# A minibinder against the edge of a plant C2 domain

The site on this C2 domain-containing protein from flowering plants poses a mixed chemical problem. An exposed strand offers backbone groups that need hydrogen-bond partners, and beside it lies a patch of proline, leucine, methionine and tyrosine, bordered by lysines and glutamates. A binder has to cover the nonpolar surface while accommodating the polar groups around it.

The target sequence: MPRGTLEVNLVNAKGLKNTEIFGKMDPYVVITCKKQQKKSTVATAMGSNPEWNESFVFGISDDVNELHVMIMDKDSGSKDDFVGELTIPLKTLFVEEKLPPMKYNVLRNKKYHGEIKLGLTFTPAVHNDRDLDFVGGWKESSSSYG

The 79-residue starting minibinder: QKYKLEANDKGLSAEVEDKDGNVFGVEAEDVKNLSKKQVRASARQMMEMIKANLYEFYDEEIMEEIERKLEEKVEKYLQ

Backbone model:
């Protein structure tokens, strides 16, 4: 059963742990909502203090209760480096529908390095029991690099 | 376990120290431009974030104390 639409406003991050030997990190964010995953653009050469100002939209069902946010550093080679992560519970958002951007510490190897600023908006689906067969609820989609 | 809570014109902040001395923090800025309902919602989200991400914090009674005290500071600010 679909619950509604979630919009994540990804603003910026500051003080991220630097994973580069030479030059500045090229950070991007991967937001996972159950089976859906969306990626931000790469903040090329912005290092430990990237800015994105991007929004992501997820269709969500009533079994979704949290988001996982992962920050990666785009490597010039074949593999990207993990920078940090956090979990965003959605319980309060489902009641309040909109939360202003807030800053949260980023977790790396059980330590807190830097912060990420995110805003959240939830738009409830309008339905009744006759909409119980709403197909798929929401679909996973790939993010394109911007 | 140690914690620091603020509710004033600069914003809301909550910092909670885990058993290893690591501090997890959440901040909501510019709360003076938010409705009372929005300020309360921000505080509630801050507590949910701390609960979800503070790996080494297991004492529910202390979490409830922190949540109650944050609510108290927020309500005093909104007076």
């Amino acid at each position: 059963m679909p619950r509604g639409t979630l919009e994540v406003n990804l603003v910026n991050a500051k003080g991220l742990k630097n994973t580069e030997i030479f030059g500045k990190m090229d950070p991007y964010v991967v937001i996972t909502c159950k089976k859906q995953q969306k990626k931000s653009t790469v903040a090329t050469a912005m290092g430990s203090n990237p800015e994105w100002n991007e929004s992501f939209v997820f269709g969500i069902s009533d079994d979704v209760n949290e988001l996982h946010v992962m920050i990666m550093d785009k490597d010039s080679g074949s593999k990207d480096d993990f920078v940090g992560e956090l979990t965003i519970p959605l319980k309060t958002l489902f009641v309040e529908e909109k939360l202003p951007p807030m800053k949260y510490n980023v977790l790396r190897n059980k330590k807190y390095h830097g912060e990420i600023k995110l805003g959240l908006t939830f738009t409830p689906a309008v339905h009744n029991d006759r909409d119980l067969d709403f197909v798929g609820g929401w679909k996973e989609s790939s993010s394109s690099y911007g | 376990q140690k914690y620091k809570l603020e509710a004033n014109d600069k914003g809301l902040s909550a910092e909670v120290e885990d058993k290893d001395g690591n501090v997890f923090g959440v901040e909501a800025e510019d709360v003076k431009n938010l409705s009372k309902k929005q300020v309360r919602a921000s505080a509630r989200q801050m507590m949910e974030m701390i609960k979800a991400n503070l790996y080494e914090f297991y004492d529910e009674e202390i979490m409830e104390e922190i949540e109650r005290k944050l609510e108290e500071k927020v309500e005093k600010y909104l007076q």

All structures and binding effects here are predicted by computation, and none is an experimental finding.

The binder's strand 3 pairs with the target backbone at K103 and N105, while its helix 1 lies across target P89, T92, E96, L99 and M102. Each mutant is compared with the parent, the best design up to that point. Swaps are always in the binder.

## Helix 1 and the paired strand

We begin with N53→R, on helix 1. The asparagine rests against target T87 and hydrogen-bonds to its backbone. As a result of the swap, predicted affinity increases, and this mutant becomes the parent. The arginine leaves T87 for target Y112, while the binder gives up E27's salt bridge to target K103, E48's contact with target P89 and M49's with T87. A long side chain lying against an aromatic ring is presumably worth more than these losses.

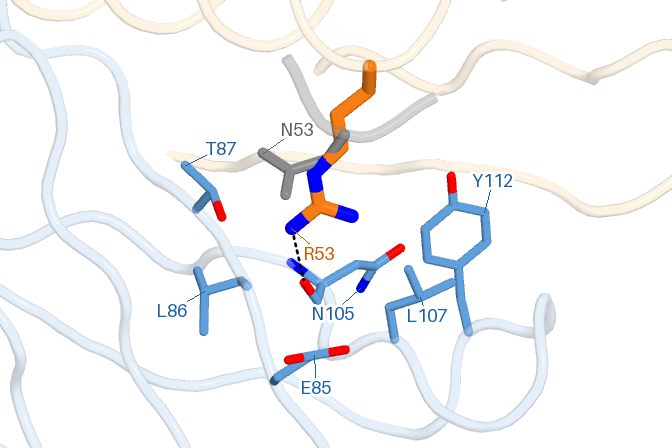
N53→R near target T87, L107 and Y112, with the old side chain gray, the new one orange and target residues blue, as in all the close-ups. In every panel, a dashed line is a polar contact in that particular model; only those that persist from model to model count as bonds in the text.

The next mutant combines G25→F and A41→M. The glycine, in strand 3, makes backbone hydrogen bonds with target N105, and the alanine, in helix 1, sits against target E96. The predicted effect on binding is strongly unfavorable. Those same contacts persist, so they do not explain the drop. Extra bulk in a close-fitting spot is a plausible cause, but we cannot assign it to either swap.

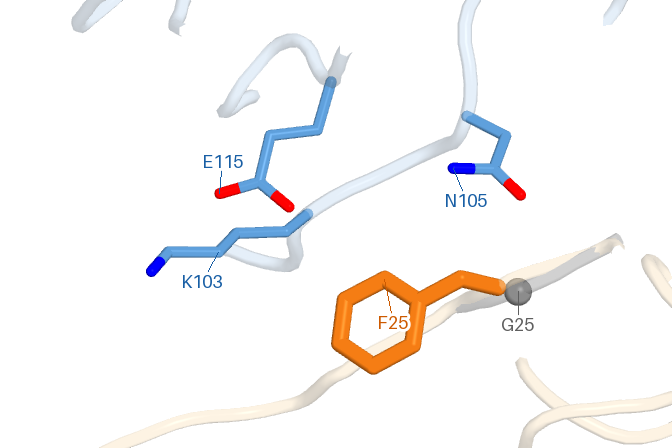
G25→F with target K103, N105 and E115.

M49→L alters a helix residue that contacts target I88, P89 and Y104. Binding after this swap is predicted to be about the same, and the parent keeps methionine. Leucine loses I88 but still reaches P89 and Y104, which suggests that covering those two rings is the main job here.

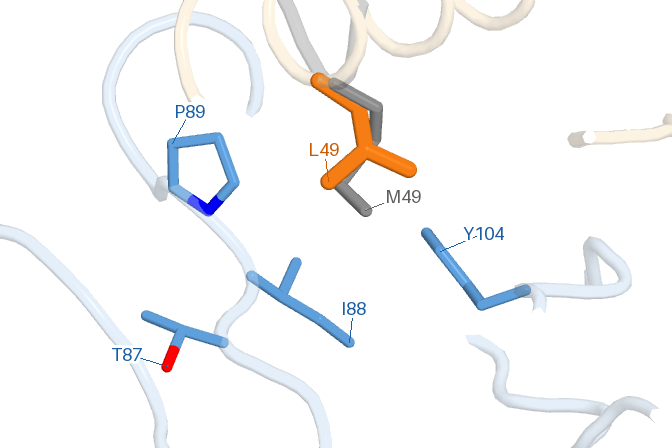
M49→L among target T87, I88, P89 and Y104.

E29→W comes together with A41→G. The glutamate, in strand 3, forms salt bridges with target K103 and K117, and the alanine again starts against target E96. With these swaps, computed affinity decreases. Tryptophan lies against both lysines but cannot pair with their charges, and glycine only grazes target T92, E96 and L99. Glycine also tends to destabilize helices, so either change could be responsible.

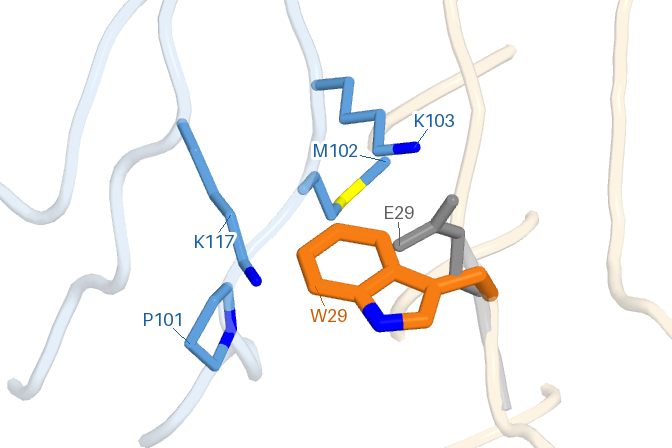
E29→W near target K103 and K117, with the old binder superimposed on the new pose.

## The helix face and its flanks

Q45→E changes the middle of the helix face, where glutamine contacts target L99 and M102 and hydrogen-bonds to the backbone of target P89. The swap is predicted to be unfavorable for binding. Glutamate keeps L99 and M102 and adds target T92, but the hydrogen bond is gone. A carboxylate cannot donate to a backbone carbonyl, and its charge is probably costly to bury in such nonpolar surroundings.

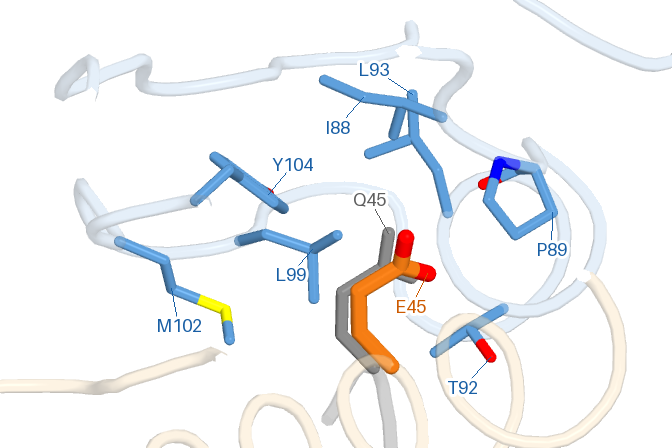
Q45→E among target P89, T92, L99, M102 and Y104.

K37→P replaces a helix 1 lysine that only brushes target E96. Modelled binding afterward is essentially unchanged, and the swap is not kept. Proline makes no lasting contact with the target, so the lysine apparently contributes little.

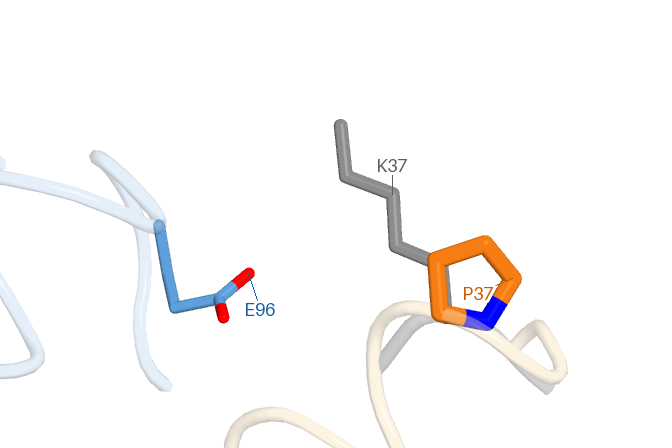
K37→P near target E96.

R44→H replaces an arginine that forms a salt bridge with target E96. Predicted affinity holds, and arginine stays in the parent. Histidine hydrogen-bonds to the same glutamate, so a polar partner seems to serve about as well as a full charge.

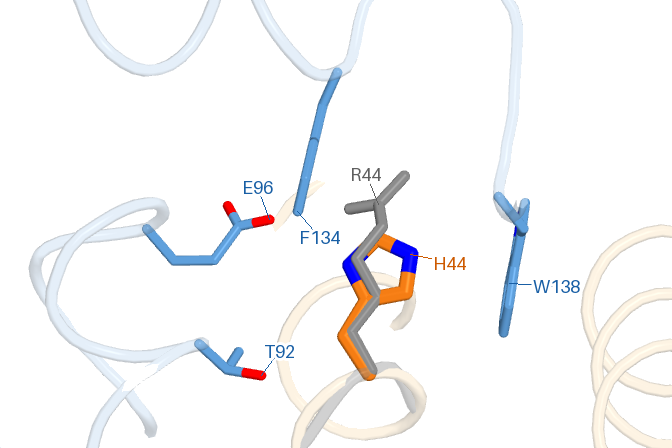
R44→H near target T92 and E96, with the old binder superimposed on the new pose.

Next, K4→E is paired with the reversion R53→N. The lysine, in strand 1, has no persistent target contact, while the arginine lies against target Y112. The computed effect is unfavorable for binding. E4 is also out of contact. N53 returns to target T87 and binder E48 regains target P89, but binder N22 and F24 both lose Y112, and N22 loses its hydrogen bond to the backbone of target K110. Together with the first mutant, this suggests that R53 helps hold the cluster around Y112, though a contribution from K4→E cannot be excluded.

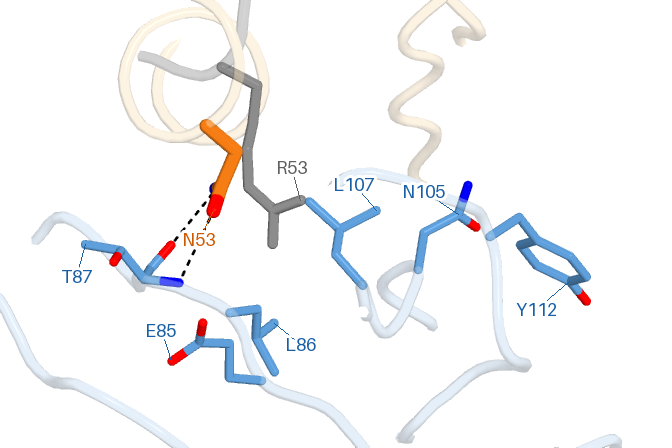
R53→N near target T87, L107 and Y112.

Q45→F puts a ring in place of the glutamine that touches target L99, M102 and the P89 backbone. Binding after the swap is predicted to be about the same, so glutamine remains. Phenylalanine contacts target I88, T92, L99, M102 and Y104. Elsewhere, binder V26 reaches target M102, S42 reaches target P100, and E27 recovers its salt bridge to target K103. The site evidently has room for a ring, and the added packing may just offset the lost hydrogen bond.

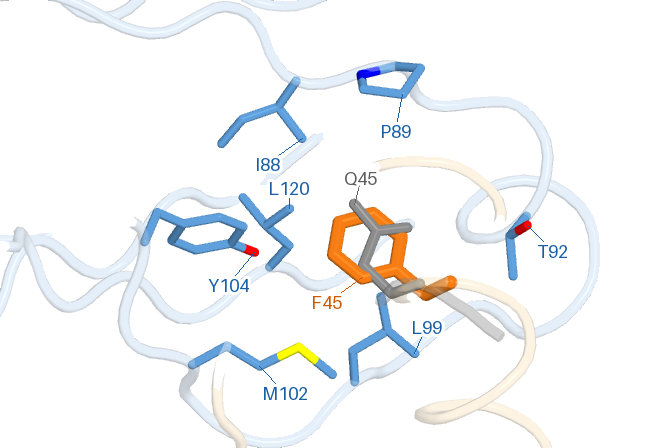
Q45→F among target I88, P89, T92, L99, M102 and Y104.

A41→Y changes only the alanine that sits against target E96. As a result, predicted affinity falls sharply. Tyrosine touches E96 and even hydrogen-bonds to it, so the contacts alone give no warning. My inference is that the helix passes too close to the target here for a large side chain. That would also fit the earlier mutant carrying methionine at this position.

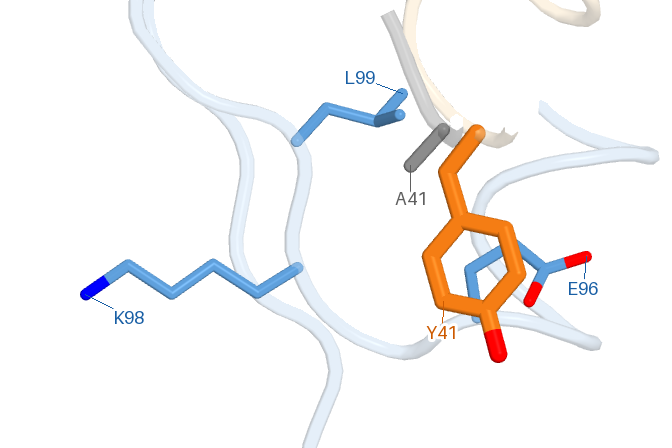
A41→Y beside target E96, K98 and L99.

## Side chains along strand 3

N22→D changes a residue that contacts target Y112 and hydrogen-bonds to the backbone of target K110. The predicted effect is neutral for binding, and the parent keeps asparagine. Aspartate stays on Y112 and exchanges the hydrogen bond for contact and a salt bridge with target K111, apparently an even trade.

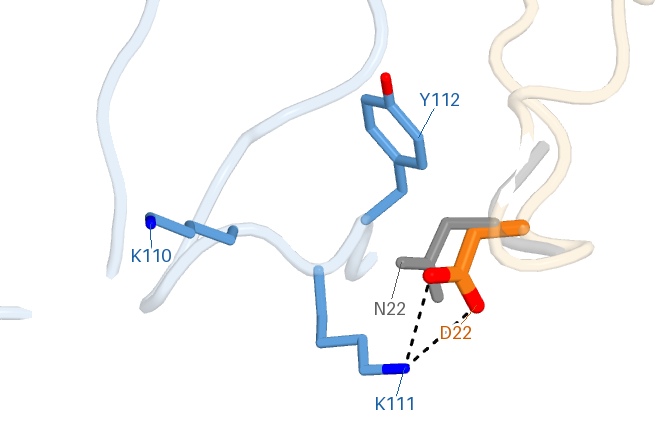
N22→D with target K110, K111 and Y112.

E27→Q neutralizes a glutamate that pairs through its backbone with target K103, lies along that lysine, and sits near the like charge of target E115. Computed binding after the swap is about the same, and it is not carried forward. Glutamine keeps the K103 contacts and hydrogen-bonds to E115. Removing the apparent repulsion is therefore not enough in itself.

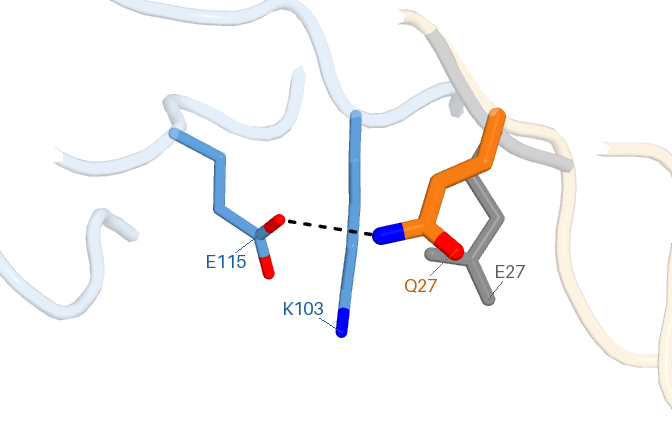
E27→Q with target K103 and E115.

E27→S shortens that same glutamate between target K103 and E115. With this swap, predicted affinity increases, and the mutant becomes the parent. Serine retains only the backbone pairing with K103. Since glutamine also removes the charge without a gain, small size probably matters, perhaps by letting the strands settle together with no long, flexible side chain to accommodate.

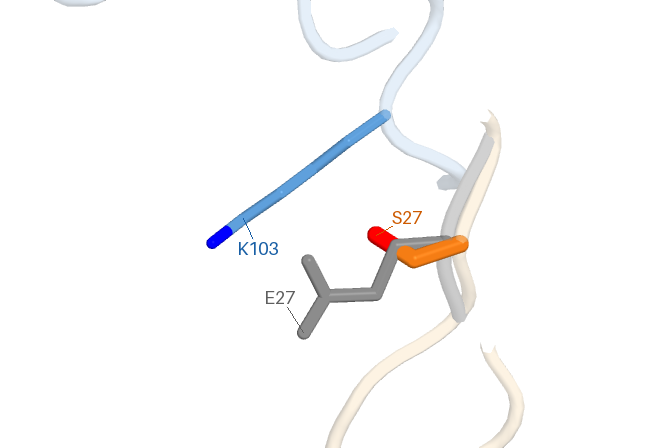
E27→S beside target K103.

## Around the nonpolar patch

K37→R revisits the lysine in glancing contact with target E96. The modelled effect on binding is neutral, and lysine stays. Arginine does form a salt bridge with E96, but an exposed ion pair competes with water and often gains little. As with proline, this position seems to have little influence.

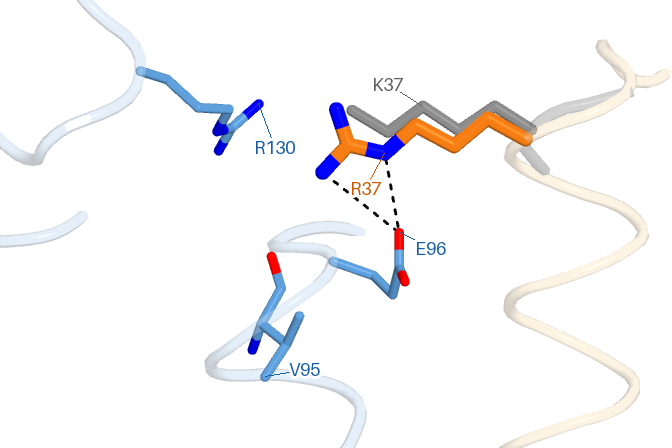
K37→R near target V95, E96 and R130.

S27→V is combined with E48→N. The serine pairs with the backbone of target K103, and the glutamate, on helix 1, lightly touches target P89, K91 and T92. Binding after these swaps is predicted to be weaker. Valine keeps the pairing, asparagine contacts P89 and K91 and hydrogen-bonds to T92, and binder A28 gains target M102. These contacts do not account for the decline. A branched residue at 27 or the loss of a negative charge near K91 might, but the two are not separated.

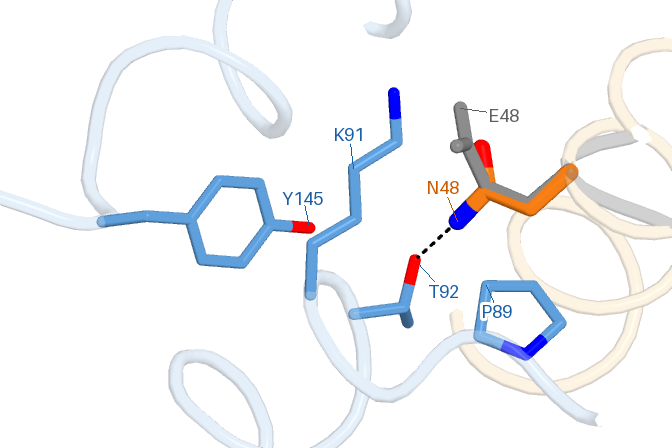
E48→N near target P89, K91 and T92, with the old binder superimposed on the new pose.

F24→M and L34→F act on opposite ends of the site. The strand 3 phenylalanine lies against target N105 and Y112, and the loop leucine against target P100. As a result of the pair, computed affinity decreases. F34 keeps P100 and binder V26 gains target M102, but M24 merely skims target N105 and L107. Binder N22 also loses Y112, and G25 loses a hydrogen bond to N105. I suspect that the ring at 24 supports this end of the strand, although the loop swap could contribute.

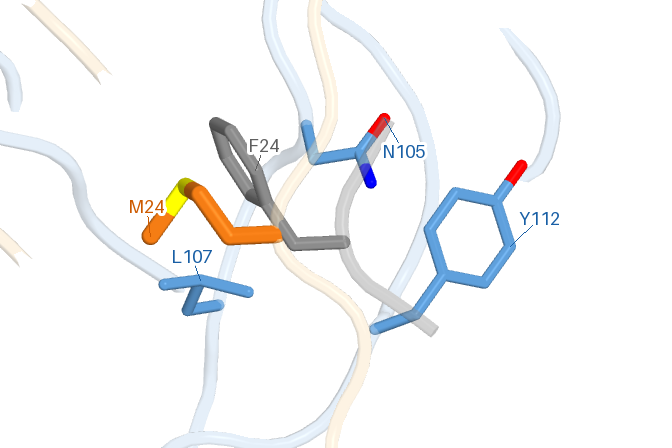
F24→M near target N105, L107 and Y112.

Q45→H and M49→V change neighbors one helical turn apart. The glutamine contacts target L99, M102 and the P89 backbone, and the methionine contacts target I88, P89 and Y104. The predicted effect is favorable for binding, and both swaps are kept. Histidine lies against target T92, L99, M102 and Y104 and hydrogen-bonds to Y104, while valine still covers P89 and Y104. Binder A28 gains target M102, and S42 gains target P100. Histidine may combine ring packing with a polar contact while the smaller valine makes room, but neither swap is tested alone.

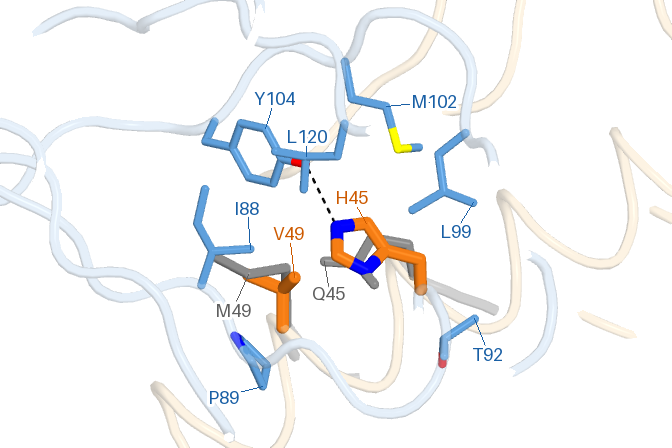
Q45→H and M49→V among target I88, P89, T92, L99, M102 and Y104.

## What this surface asks of a binder

That mutant is the best design of the run, carrying E27→S, Q45→H, M49→V and N53→R. Its predicted binding is far better than the starting design's, and its interface is modelled with confidence.

Its sequence: QKYKLEANDKGLSAEVEDKDGNVFGVSAEDVKNLSKKQVRASARHMMEVIKARLYEFYDEEIMEEIERKLEEKVEKYLQ

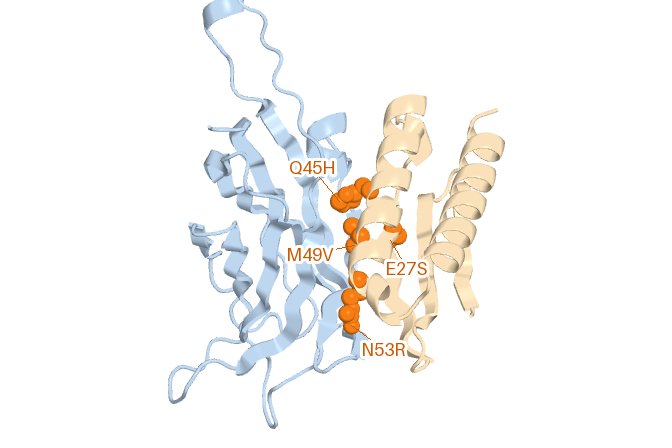
The final complex, with the target pale blue, the binder pale orange and the side chains that differ from the start as orange spheres.

The predictions favor a binder strand paired with target K103 and N105 through the backbone of G25 and a small serine at 27. Along that strand, V26 and A28 cover target Y104 and M102, and E29 supplies a countercharge to K103. Around target Y112, they favor a long arginine at 53, accompanied by F24 and either asparagine or aspartate at 22.

On the helix, the favored combination is histidine at 45, packed into the nonpolar patch and hydrogen-bonded to target Y104, with valine at 49 over target P89 and Y104. Position 41 does best as alanine among the residues tried. Position 44 accepts arginine or histidine opposite target E96, and 37 is tolerant.

The clearest things to avoid, by these predictions, are bulk at 41 and a negative charge at 45. Enlarging G25 and replacing F24, E29 or E48 also look risky, though that evidence comes only from paired swaps. Extra salt bridges at the rim bring no predicted gain where tried, and the improvements appear to come mainly from side chains whose size and shape fit the surface.